The target was an AlpA family phage regulatory protein from Janthinobacterium sp. FT68W, possibly just one domain of it, and the binder was an antibody Fv.

Target: MHDTKDHSVLRLPASAKKMGRANSTYWQDVKNGTVPPAIRLGKRSVGWLLAELDAILAARALASRTNTPLDIKLFVSILAGPRLSLKKCNETTEGVENV

Starting design: VH: EVQLQQSGTVLARPGASVKMSCKASGYKFLISFDHWVKQRPGQGLEWIGTILLYFDYISYNQKFKGKAKLTAVTSASTAYMEVSSLTNEDSAVYYCTRRLVNPKHFTDYWGQGTSVTVSS VL: DVLMTQTPLSLPVSLGDQASISCRSSQSNGKDNSDHLLEWYLQKPGQSPKLLIYKASNKASGVPDRFSGSGSGTDFTLKISRVEAEDLGVYYCFQIFYGPTFGGGTKLEIK

Computed backbone of the complex, before any changes:
């Protein structure tokens, strides 16, 4: 079983370069939801998960090369959504923080 | 047209494991998120996890991490879920559902559900 | 982490009534781009859930005009202008933006 992601984190210049974008354009992509939101690494620093950026590039490349429509905002939202904790007040099953 | 066919009903003993399947037909499998959903009798829907079959990406609800294991065989258009260390709390109908990342699709695809009953 | 709260939990109606179901998330998606990945599903007894509304307000294919969705940010509403017998069942909201999360469900039932 592989419930694993590459935990490597890229800072802004490396992330933008990886996506083939200037830094300002990359921030616009984040704002538009075509790149995941930044994760906080410290008090004034942020980054992006390498595995998520790789998945986005692969999906775009596949869609482009096969001429297949891709809803990139939907893809990014599902890919990069936050992990949920158990919601005791909202659930009908036993509450367990981790299973 | 597009169909998700799930494996049949399972009667299991406590402590066992069950592996169920969800086979897609009628469309290209490569760019989709396959969600697995649990529903206990008389209760609501609960997301278990998601697998993106073309990419090596799996995401779990923390509640099910270690309990459920998602895998897939992309060439067979089939996703699998294994639920381990079964207890009465695992008795449920388990659905697979697929959301295509295609801007032209206005509907979802759901399997018929796999009923799992863990005997006391 | 996101909580999805549906109200009411049970909604008794007479046929022909209007029905209104609320779904509230504990966090805004933080975006004003209008791509709210909020969906509504109906599960009739003994059946798999079926999509009614996607992206907060768009009806899925084959969904009658009496169904409408609205809302943004944290507050979303499903309305049924004239309830019919085939509309009975449990309604779930489902959001994808913060990871897939279902609401607790609202049972629409006859008085």
């Amino acid at each position: 079983m592989h419930d694993t992601k590459d935990h490597s984190v890229l800072r802004l210049p490396a992330s933008a370069k990886k996506m083939g974008r200037a830094n300002s354009t990359y921030w616009q992509d984040v704002k538009n939801g075509t790149v995941p939101p930044a994760i906080r690494l410290g008090k004034r620093s942020v980054g992006w998960l390498l595995a998520e950026l790789d998945a986005i590039l692969a999906a775009r490349a596949l869609a482009s090369r096969t001429n297949t429509p891709l809803d990139i905002k939907l893809f990014v939202s599902i890919l990069a959504g936050p992990r949920l904790s158990l919601k005791k007040c909202n659930e009908t099953t036993e509450g367990v923080e981790n299973v | 047209e597009v169909q998700l066919q799930q494996s049949g009903t399972v009667l299991a003993r406590p402590g066992a494991s069950v592996k169920m399947s969800c086979k897609a037909s009628g469309y290209k499998f490569l760019i989709s998120f396959d969600h697995w959903v649990k529903q206990r009798p008389g209760q609501g829907l609960e997301w278990i996890g998601t697998i993106l079959l073309y990419f090596d990406y799996i995401s779990y609800n923390q509640k099910f991490k270690g309990k459920a294991k998602l895998t897939a065989v992309t060439s067979a258009s089939t996703a699998y879920m294994e639920v381990s260390s079964l207890t009465n709390e695992d008795s449920a109908v388990y659905y697979c559902t697929r959301r295509l990342v295609n801007p032209k699709h206005f509907t979802d695809y759901w399997g018929q559900g796999t009923s799992v009953t863990v005997s006391s | 982490d996101v909580l999805m709260t549906q109200t009411p939990l049970s909604l008794p109606v007479s046929l022909g009534d209007q029905a209104s179901i609320s779904c509230r998330s504990s966090q805004s998606n933080g975006k004003d781009n209008s791509d709210h990945l909020l969906e509504w599903y109906l599960q009739k007894p003994g059946q798999s859930p079926k999509l009614l509304i996607y992206k907060a307000s768009n009806k899925a294919s084959g969904v009658p005009d009496r169904f409408s969705g609205s809302g943004s940010g944290t507050d979303f509403t499903l309305k049924i202008s004239r309830v019919e017998a085939e509309d009975l069942g449990v309604y779930y909201c489902f959001q994808i933006f913060y990871g897939p999360t279902f609401g607790g469900g609202t049972k629409l039932e006859i008085k």

The starting site was a largely hydrophobic helical surface, including A58, A59, L62, L74, F75, I78 and L79, together with the loop from P69 to D71. Numbering runs sequentially along each chain; antibody residues are marked VH or VL, and unmarked residues are the target's. All structures and binding effects described here were computed, not measured.

## Trial 1: VH S59Y + VL F97H

VH S59, in CDR-H2, only grazed R83, and VL F97, in CDR-L3, brushed S77, G81 and P82. Predicted affinity was higher, and the pair became the current lead. In a shifted pose, VH Y59 hydrogen-bonded to the I78 backbone and lay against P82, while VL G99 gained a backbone hydrogen bond with G81. VL H97 remained marginal. The tyrosine's reach may have helped, though neither replacement was tested alone.

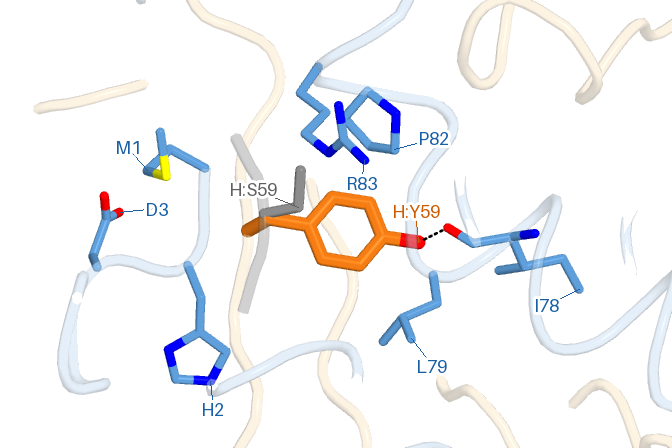
VH S59Y near target I78, L79, P82 and R83, with the old side chain gray, the new one orange and the target blue. Here and below, any dashes link polar atoms that lie close in one sampled model; the text goes by what most predictions agree on, which may be fewer bonds.

## Trial 2: VH N102Q + VL Y98G

VH N102, in CDR-H3, skimmed P69 and D71, and VL Y98 made a backbone hydrogen bond to S85. The pair was predicted to be tolerated, leaving the current lead unchanged. VH Q102 was equally peripheral, VL G98 bonded to the G81 backbone, and VH Y57 gained a hydrogen bond to R83. These bonds may have offset what was lost.

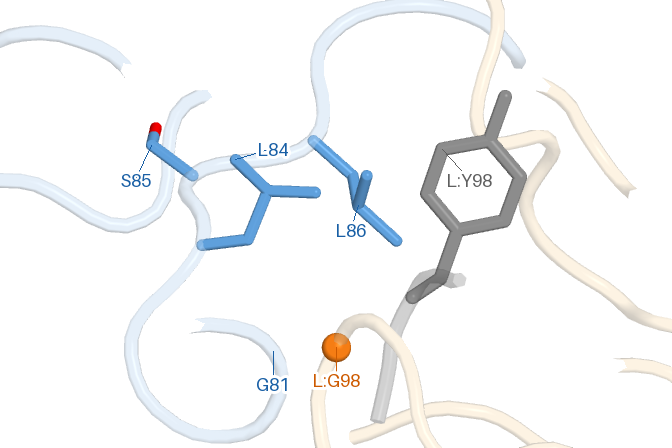
VL Y98G with target G81, L84, S85 and L86.

## Trial 3: VH Y57A + VH I58F

In CDR-H2, VH Y57 rested on H2 and L79, while VH I58 touched T4 and shared a backbone hydrogen bond with D3. Predicted affinity was lower, and the pair was dropped. No reliable pose emerged. Alanine may have left L79 uncovered, or phenylalanine may have crowded the target's N-terminus.

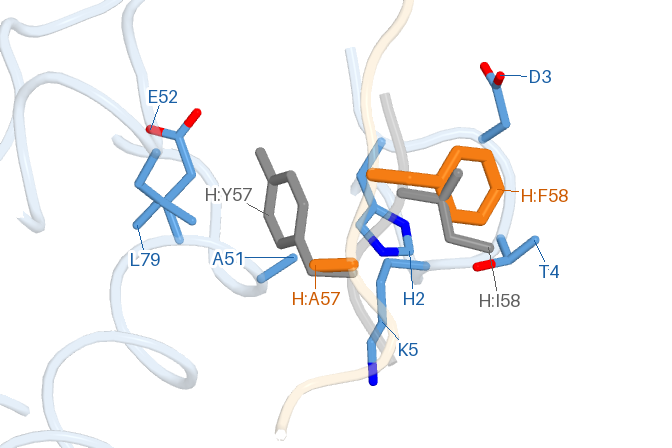
VH Y57A + VH I58F laid onto the earlier pose, near target H2, D3, T4 and L79.

## Trial 4: VH I58T + VH F106Q

VH I58 lay along D3 and T4, and VH F106, in CDR-H3, leaned on L74. Predicted affinity was essentially unchanged, so the current lead stood. VH T58 kept the D3 backbone bond, which needs no particular side chain, and VH Q106 only brushed D71. The lost packing on T4 and L74 apparently mattered little.

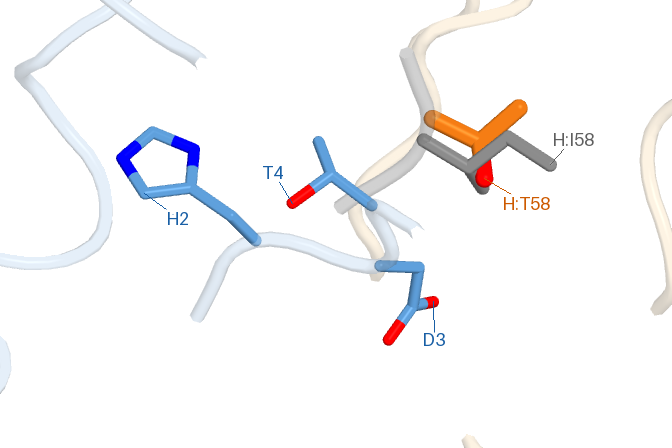
VH I58T beside target H2, D3 and T4.

## Trial 5: VH L30G + VL I96L

VH L30, in CDR-H1, scarcely reached T66, whereas VL I96 sat against I78. These replacements were predicted to be tolerated, and were not kept. VH G30 had no stable contact, and VL L96 met I78 only lightly. As the pose shifted, VH L52 and VH Y59 took up packing on I78, and VH F55 replaced VH F33 on F75, perhaps evening things out.

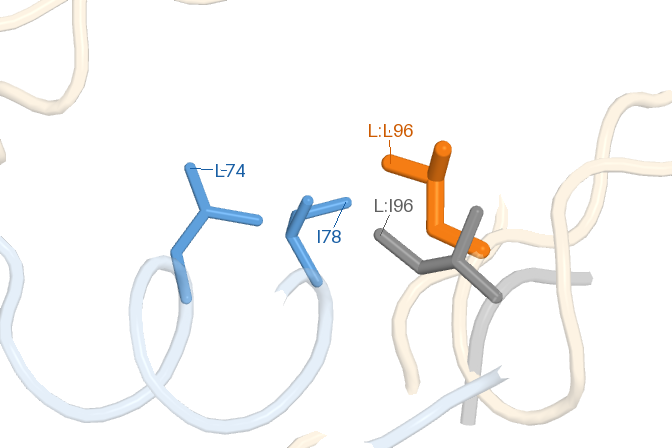
VL I96L near target L74 and I78.

## Trial 6: VH F55L + VH Y57N

VH F55 covered A58 and A59 and made a backbone hydrogen bond to K5; VH Y57 contacted H2 and L79. The pair was predicted to be severely damaging and was discarded. The variant could not be placed with confidence. Alanines leave a shallow helical face that suits a flat ring, and removing both aromatics probably cost CDR-H2 its footing.

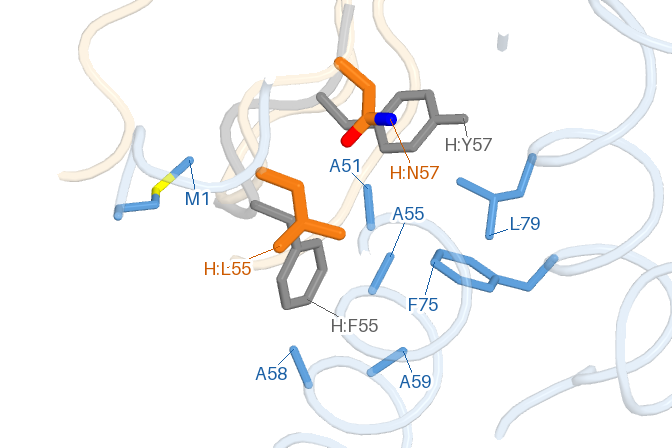
VH F55L + VH Y57N with target A55, A58, A59, F75 and L79.

## Trial 7: VH R99S + VL L37I

VH R99, in CDR-H3, lay against I78, and VL L37, in CDR-L1, grazed L74 and S77. Predicted affinity fell, and the current lead stayed. VH S99 hardly reached I78, while VL I37 remained marginal. The pose moved, taking VH I31 off A59, L62 and L70 despite some new packing elsewhere. Arginine's long aliphatic stem may have helped seat the Fv.

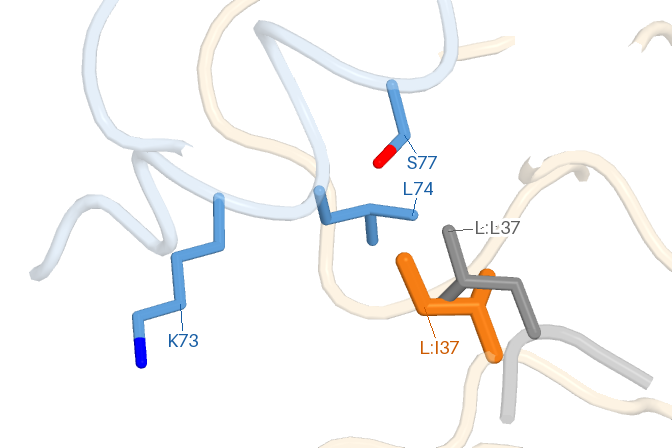
VL L37I near target K73, L74 and S77.

## Trial 8: VH I58V + VL P100F

VH I58 contacted D3 and T4, while VL P100, in CDR-L3, had no consistent partner. The combination was predicted to be advantageous and became the current lead. VH V58 retained the D3 bond, VL F100 settled onto I78, and VH F55 gained F75, although VL G99 lost its G81 bond. Extra hydrophobic burial is a plausible explanation, but the two replacements were not separated.

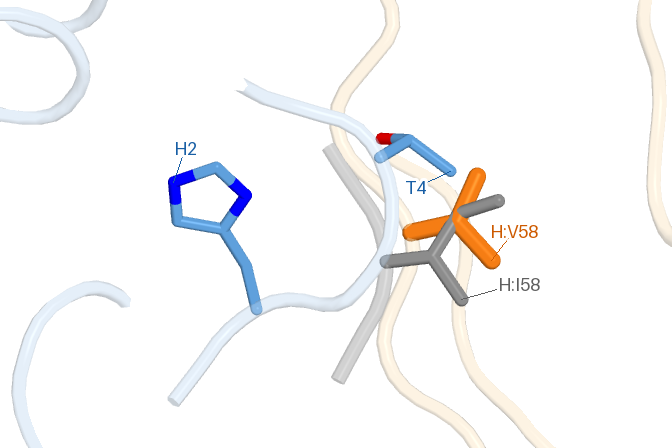
VH I58V beside target H2 and T4.

## Trial 9: VH Y54K + VH V101G

VH Y54 rested on L62. VH V101 nestled among L70, D71, L74 and F75, with a backbone hydrogen bond to D71. Predicted affinity was far lower, and neither replacement was retained. No dependable pose was found. Glycine would vacate a hydrophobic niche and loosen CDR-H3, while lysine would put charge beside L62; either could be responsible.

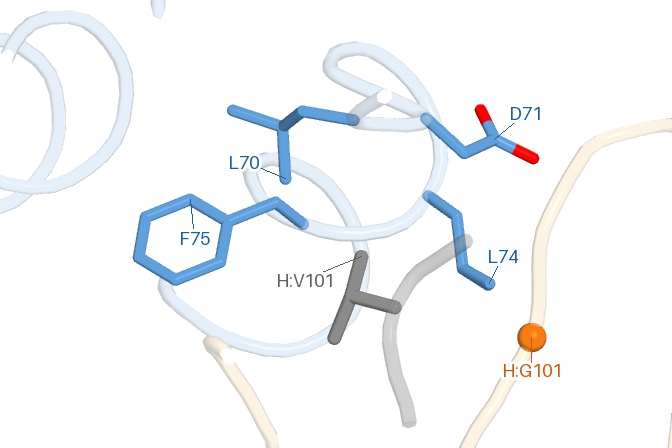
VH V101G laid onto the earlier pose, among target L70, D71, L74 and F75.

## Trial 10: VH Y59S + VH P103T

VH Y59 now touched H2 and P82 and hydrogen-bonded to the L79 backbone; VH P103 lay across P69, L70 and D71. With predicted affinity about the same, the current lead held. VH S59 kept only P82, and VH T103 only D71. Neighbors seemed to compensate: VH Y57 took over the L79 bond, VH K104 reached P69, and VL G99 regained its G81 bond.

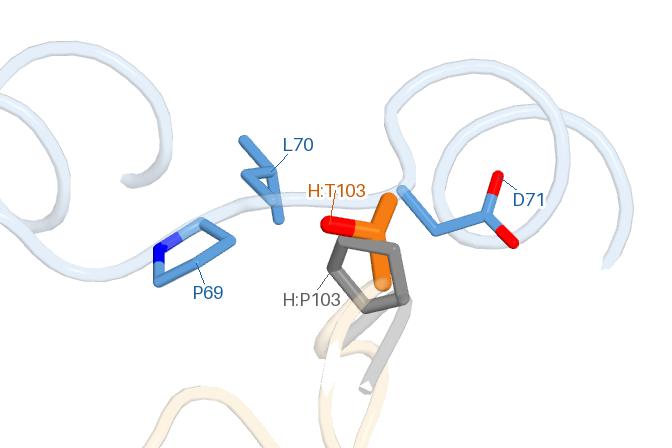
VH P103T against target P69, L70 and D71.

## Trial 11: VH L52Y + VL Y98G

VH L52, in CDR-H2, touched F75, and VL Y98 lay on L84 and S85. This pair was predicted to be damaging and was set aside. VH Y52 still met F75, but VH F55 moved from A58, A59 and F75 to D54 and A55. VL G98 made backbone bonds with G81 and L84. The bulkier tyrosine may have displaced VH F55, though the lost L84 packing could also have contributed.

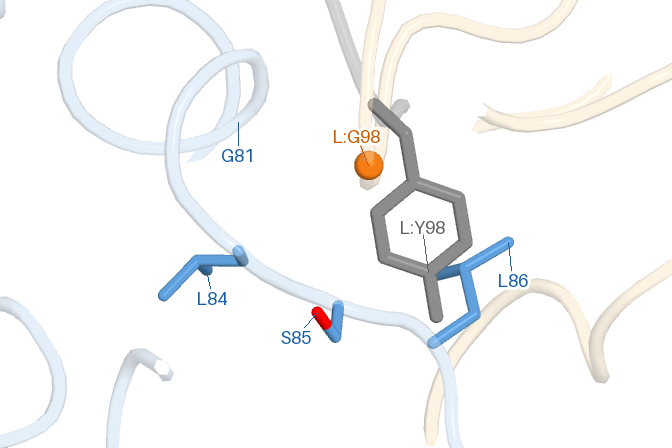
VL Y98G with target G81, L84, S85 and L86.

## Trial 12: VH Y59G + VL Y98H

VH Y59 engaged H2, L79 and P82, and VL Y98 engaged L84 and S85. Predicted affinity dropped sharply, so the current lead remained. In an altered pose, VH G59 only grazed S85, VL H98 sat on P82, and VL L37 left L74. Each tyrosine had been replaced before in a tolerated pair, so losing both, or these particular substitutes, may have been the problem.

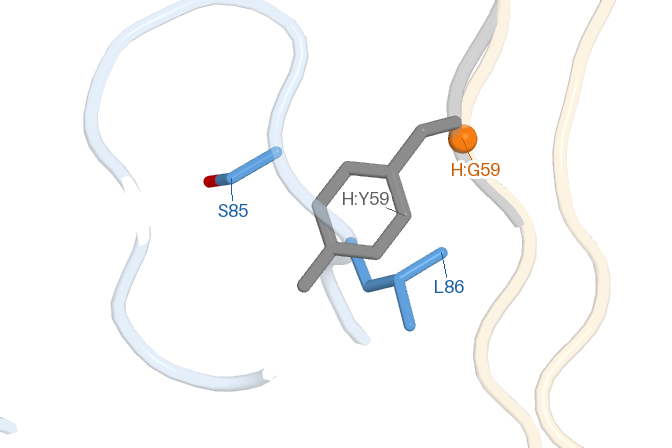
VH Y59G near target S85 and L86, with the old binder laid onto the new pose.

## Trial 13: VL Y98K + VL F100I

Within CDR-L3, VL Y98 covered L84 and S85, and VL F100 covered I78. The replacements were predicted to be strongly damaging and were not adopted. VL K98 formed a salt bridge with E52, but VL I100 had no lasting contact, and VH Y59 lost its L79 bond. The salt bridge apparently could not repay the lost aromatic packing.

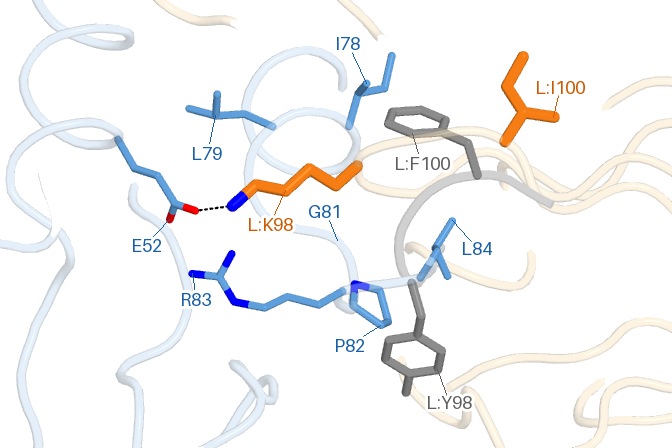
VL Y98K + VL F100I near target E52, I78, P82 and L84, with the old binder laid onto the new pose.

## Trial 14: VH L30N + VL K31Y

Neither VH L30 nor VL K31, in CDR-L1, touched the target steadily. Predicted affinity rose, making this the current lead. VL Y31 packed against P37 and L84, while VH N30 skimmed T68 and P69. VH F55 gained a backbone bond to K5 and VH N102 packed against P69, though VH F33 left F75. The tyrosine probably extended the nonpolar interface, but its share cannot be isolated.

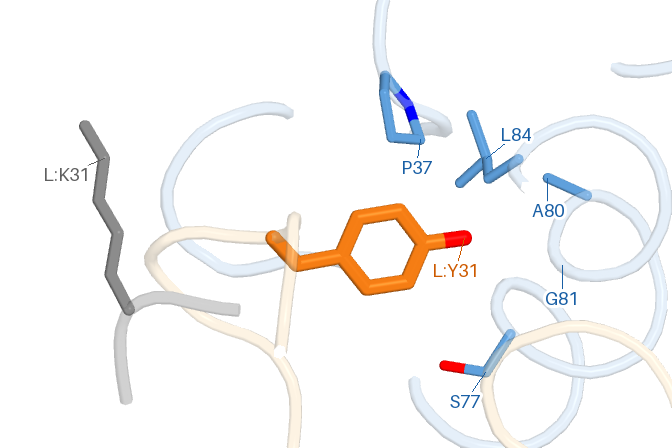
VL K31Y near target P37 and L84, with the old binder laid onto the new pose.

## Trial 15: VL D32S + VL Y98G

VL D32, in CDR-L1, had no regular contact; VL Y98 lay on L84 and made a backbone bond to S85. Predicted affinity was much lower, and the pair was rejected. VL S32 brushed target K31, and VL G98 kept the S85 bond but not the L84 packing. VL Q27 lost its bonds to the L84 and L86 backbone, and VH I31 left L70. Since VL Y98G was tolerated in trial 2, the ring may have mattered more in this lead, or VL D32 may have shaped its loop.

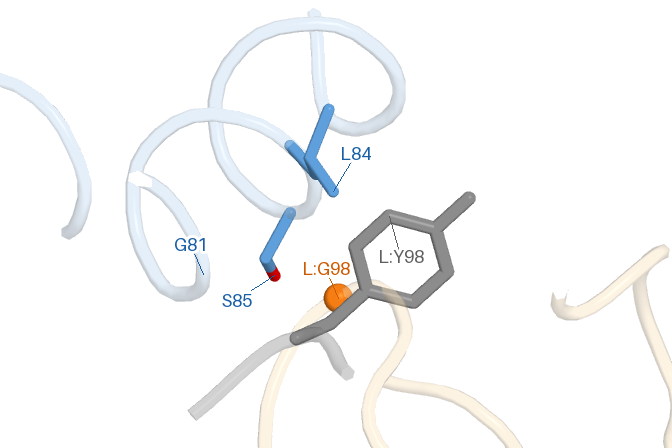
VL Y98G with target G81, L84 and S85.

## Trial 16: VH F55M + VH Y59S

VH F55 spanned A58, A59 and F75 and bonded to K5 through the backbone; VH Y59 held L79 and P82. The pair was predicted to be highly damaging and was not carried forward. VH M55 contacted only A55 and A58, VH S59 just grazed M1 and P82, and VL Q27 again lost its backbone partners. VH Y59S was tolerated in trial 10, which points toward the missing phenylalanine, although the background differed.

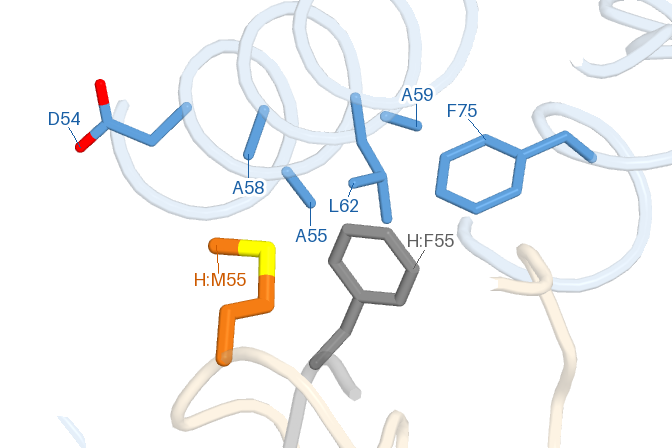
VH F55M near target A55, A58, A59 and F75.

## The final design

The best design came from trial 14 and carried VH L30N + VH I58V + VH S59Y and VL K31Y + VL F97H + VL P100F. Its predicted affinity was far higher than at the start, and its interface was modelled confidently.

Final design: VH: EVQLQQSGTVLARPGASVKMSCKASGYKFNISFDHWVKQRPGQGLEWIGTILLYFDYVYYNQKFKGKAKLTAVTSASTAYMEVSSLTNEDSAVYYCTRRLVNPKHFTDYWGQGTSVTVSS VL: DVLMTQTPLSLPVSLGDQASISCRSSQSNGYDNSDHLLEWYLQKPGQSPKLLIYKASNKASGVPDRFSGSGSGTDFTLKISRVEAEDLGVYYCFQIHYGFTFGGGTKLEIK

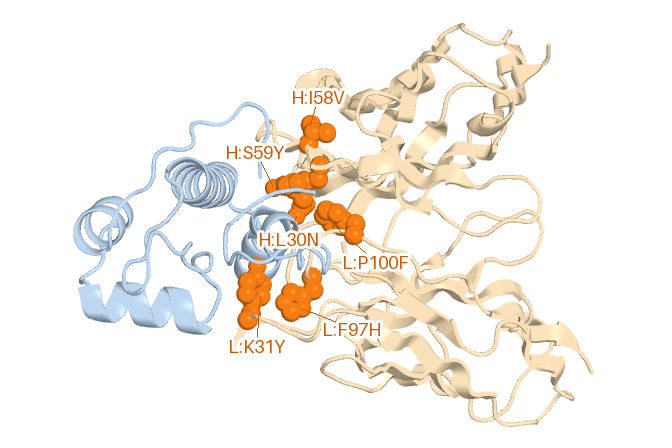
The final complex, with the target pale blue, the binder pale orange and side chains that differ from the start as orange spheres.

The predictions favored broad hydrophobic coverage of the helices, anchored by hydrogen bonds to the target's backbone. The core used aliphatic side chains: VH I31 against A59, L62, L70 and F75, VH L52 on F75, and VH V101 between L70, L74 and F75. Beside it, VL K55 formed a salt bridge with D71.

Aromatics were favored around that core: VH F55 over A58, A59 and F75, VH Y57 and VH Y59 at L79, VL F100 on I78, and VL Y31 and VL Y98 at L84. VH positions 30, 102, 103 and 106 appeared more permissive, as did VH 58 for small branched residues.

Because replacements came in pairs, the cautions are provisional. The predictions argued against removing the rings at VH 55 or VH 57, stripping several aromatics at once, shortening VH R99 or VH V101, enlarging VH L52, or trading nonpolar packing for a salt bridge at the edge of the site.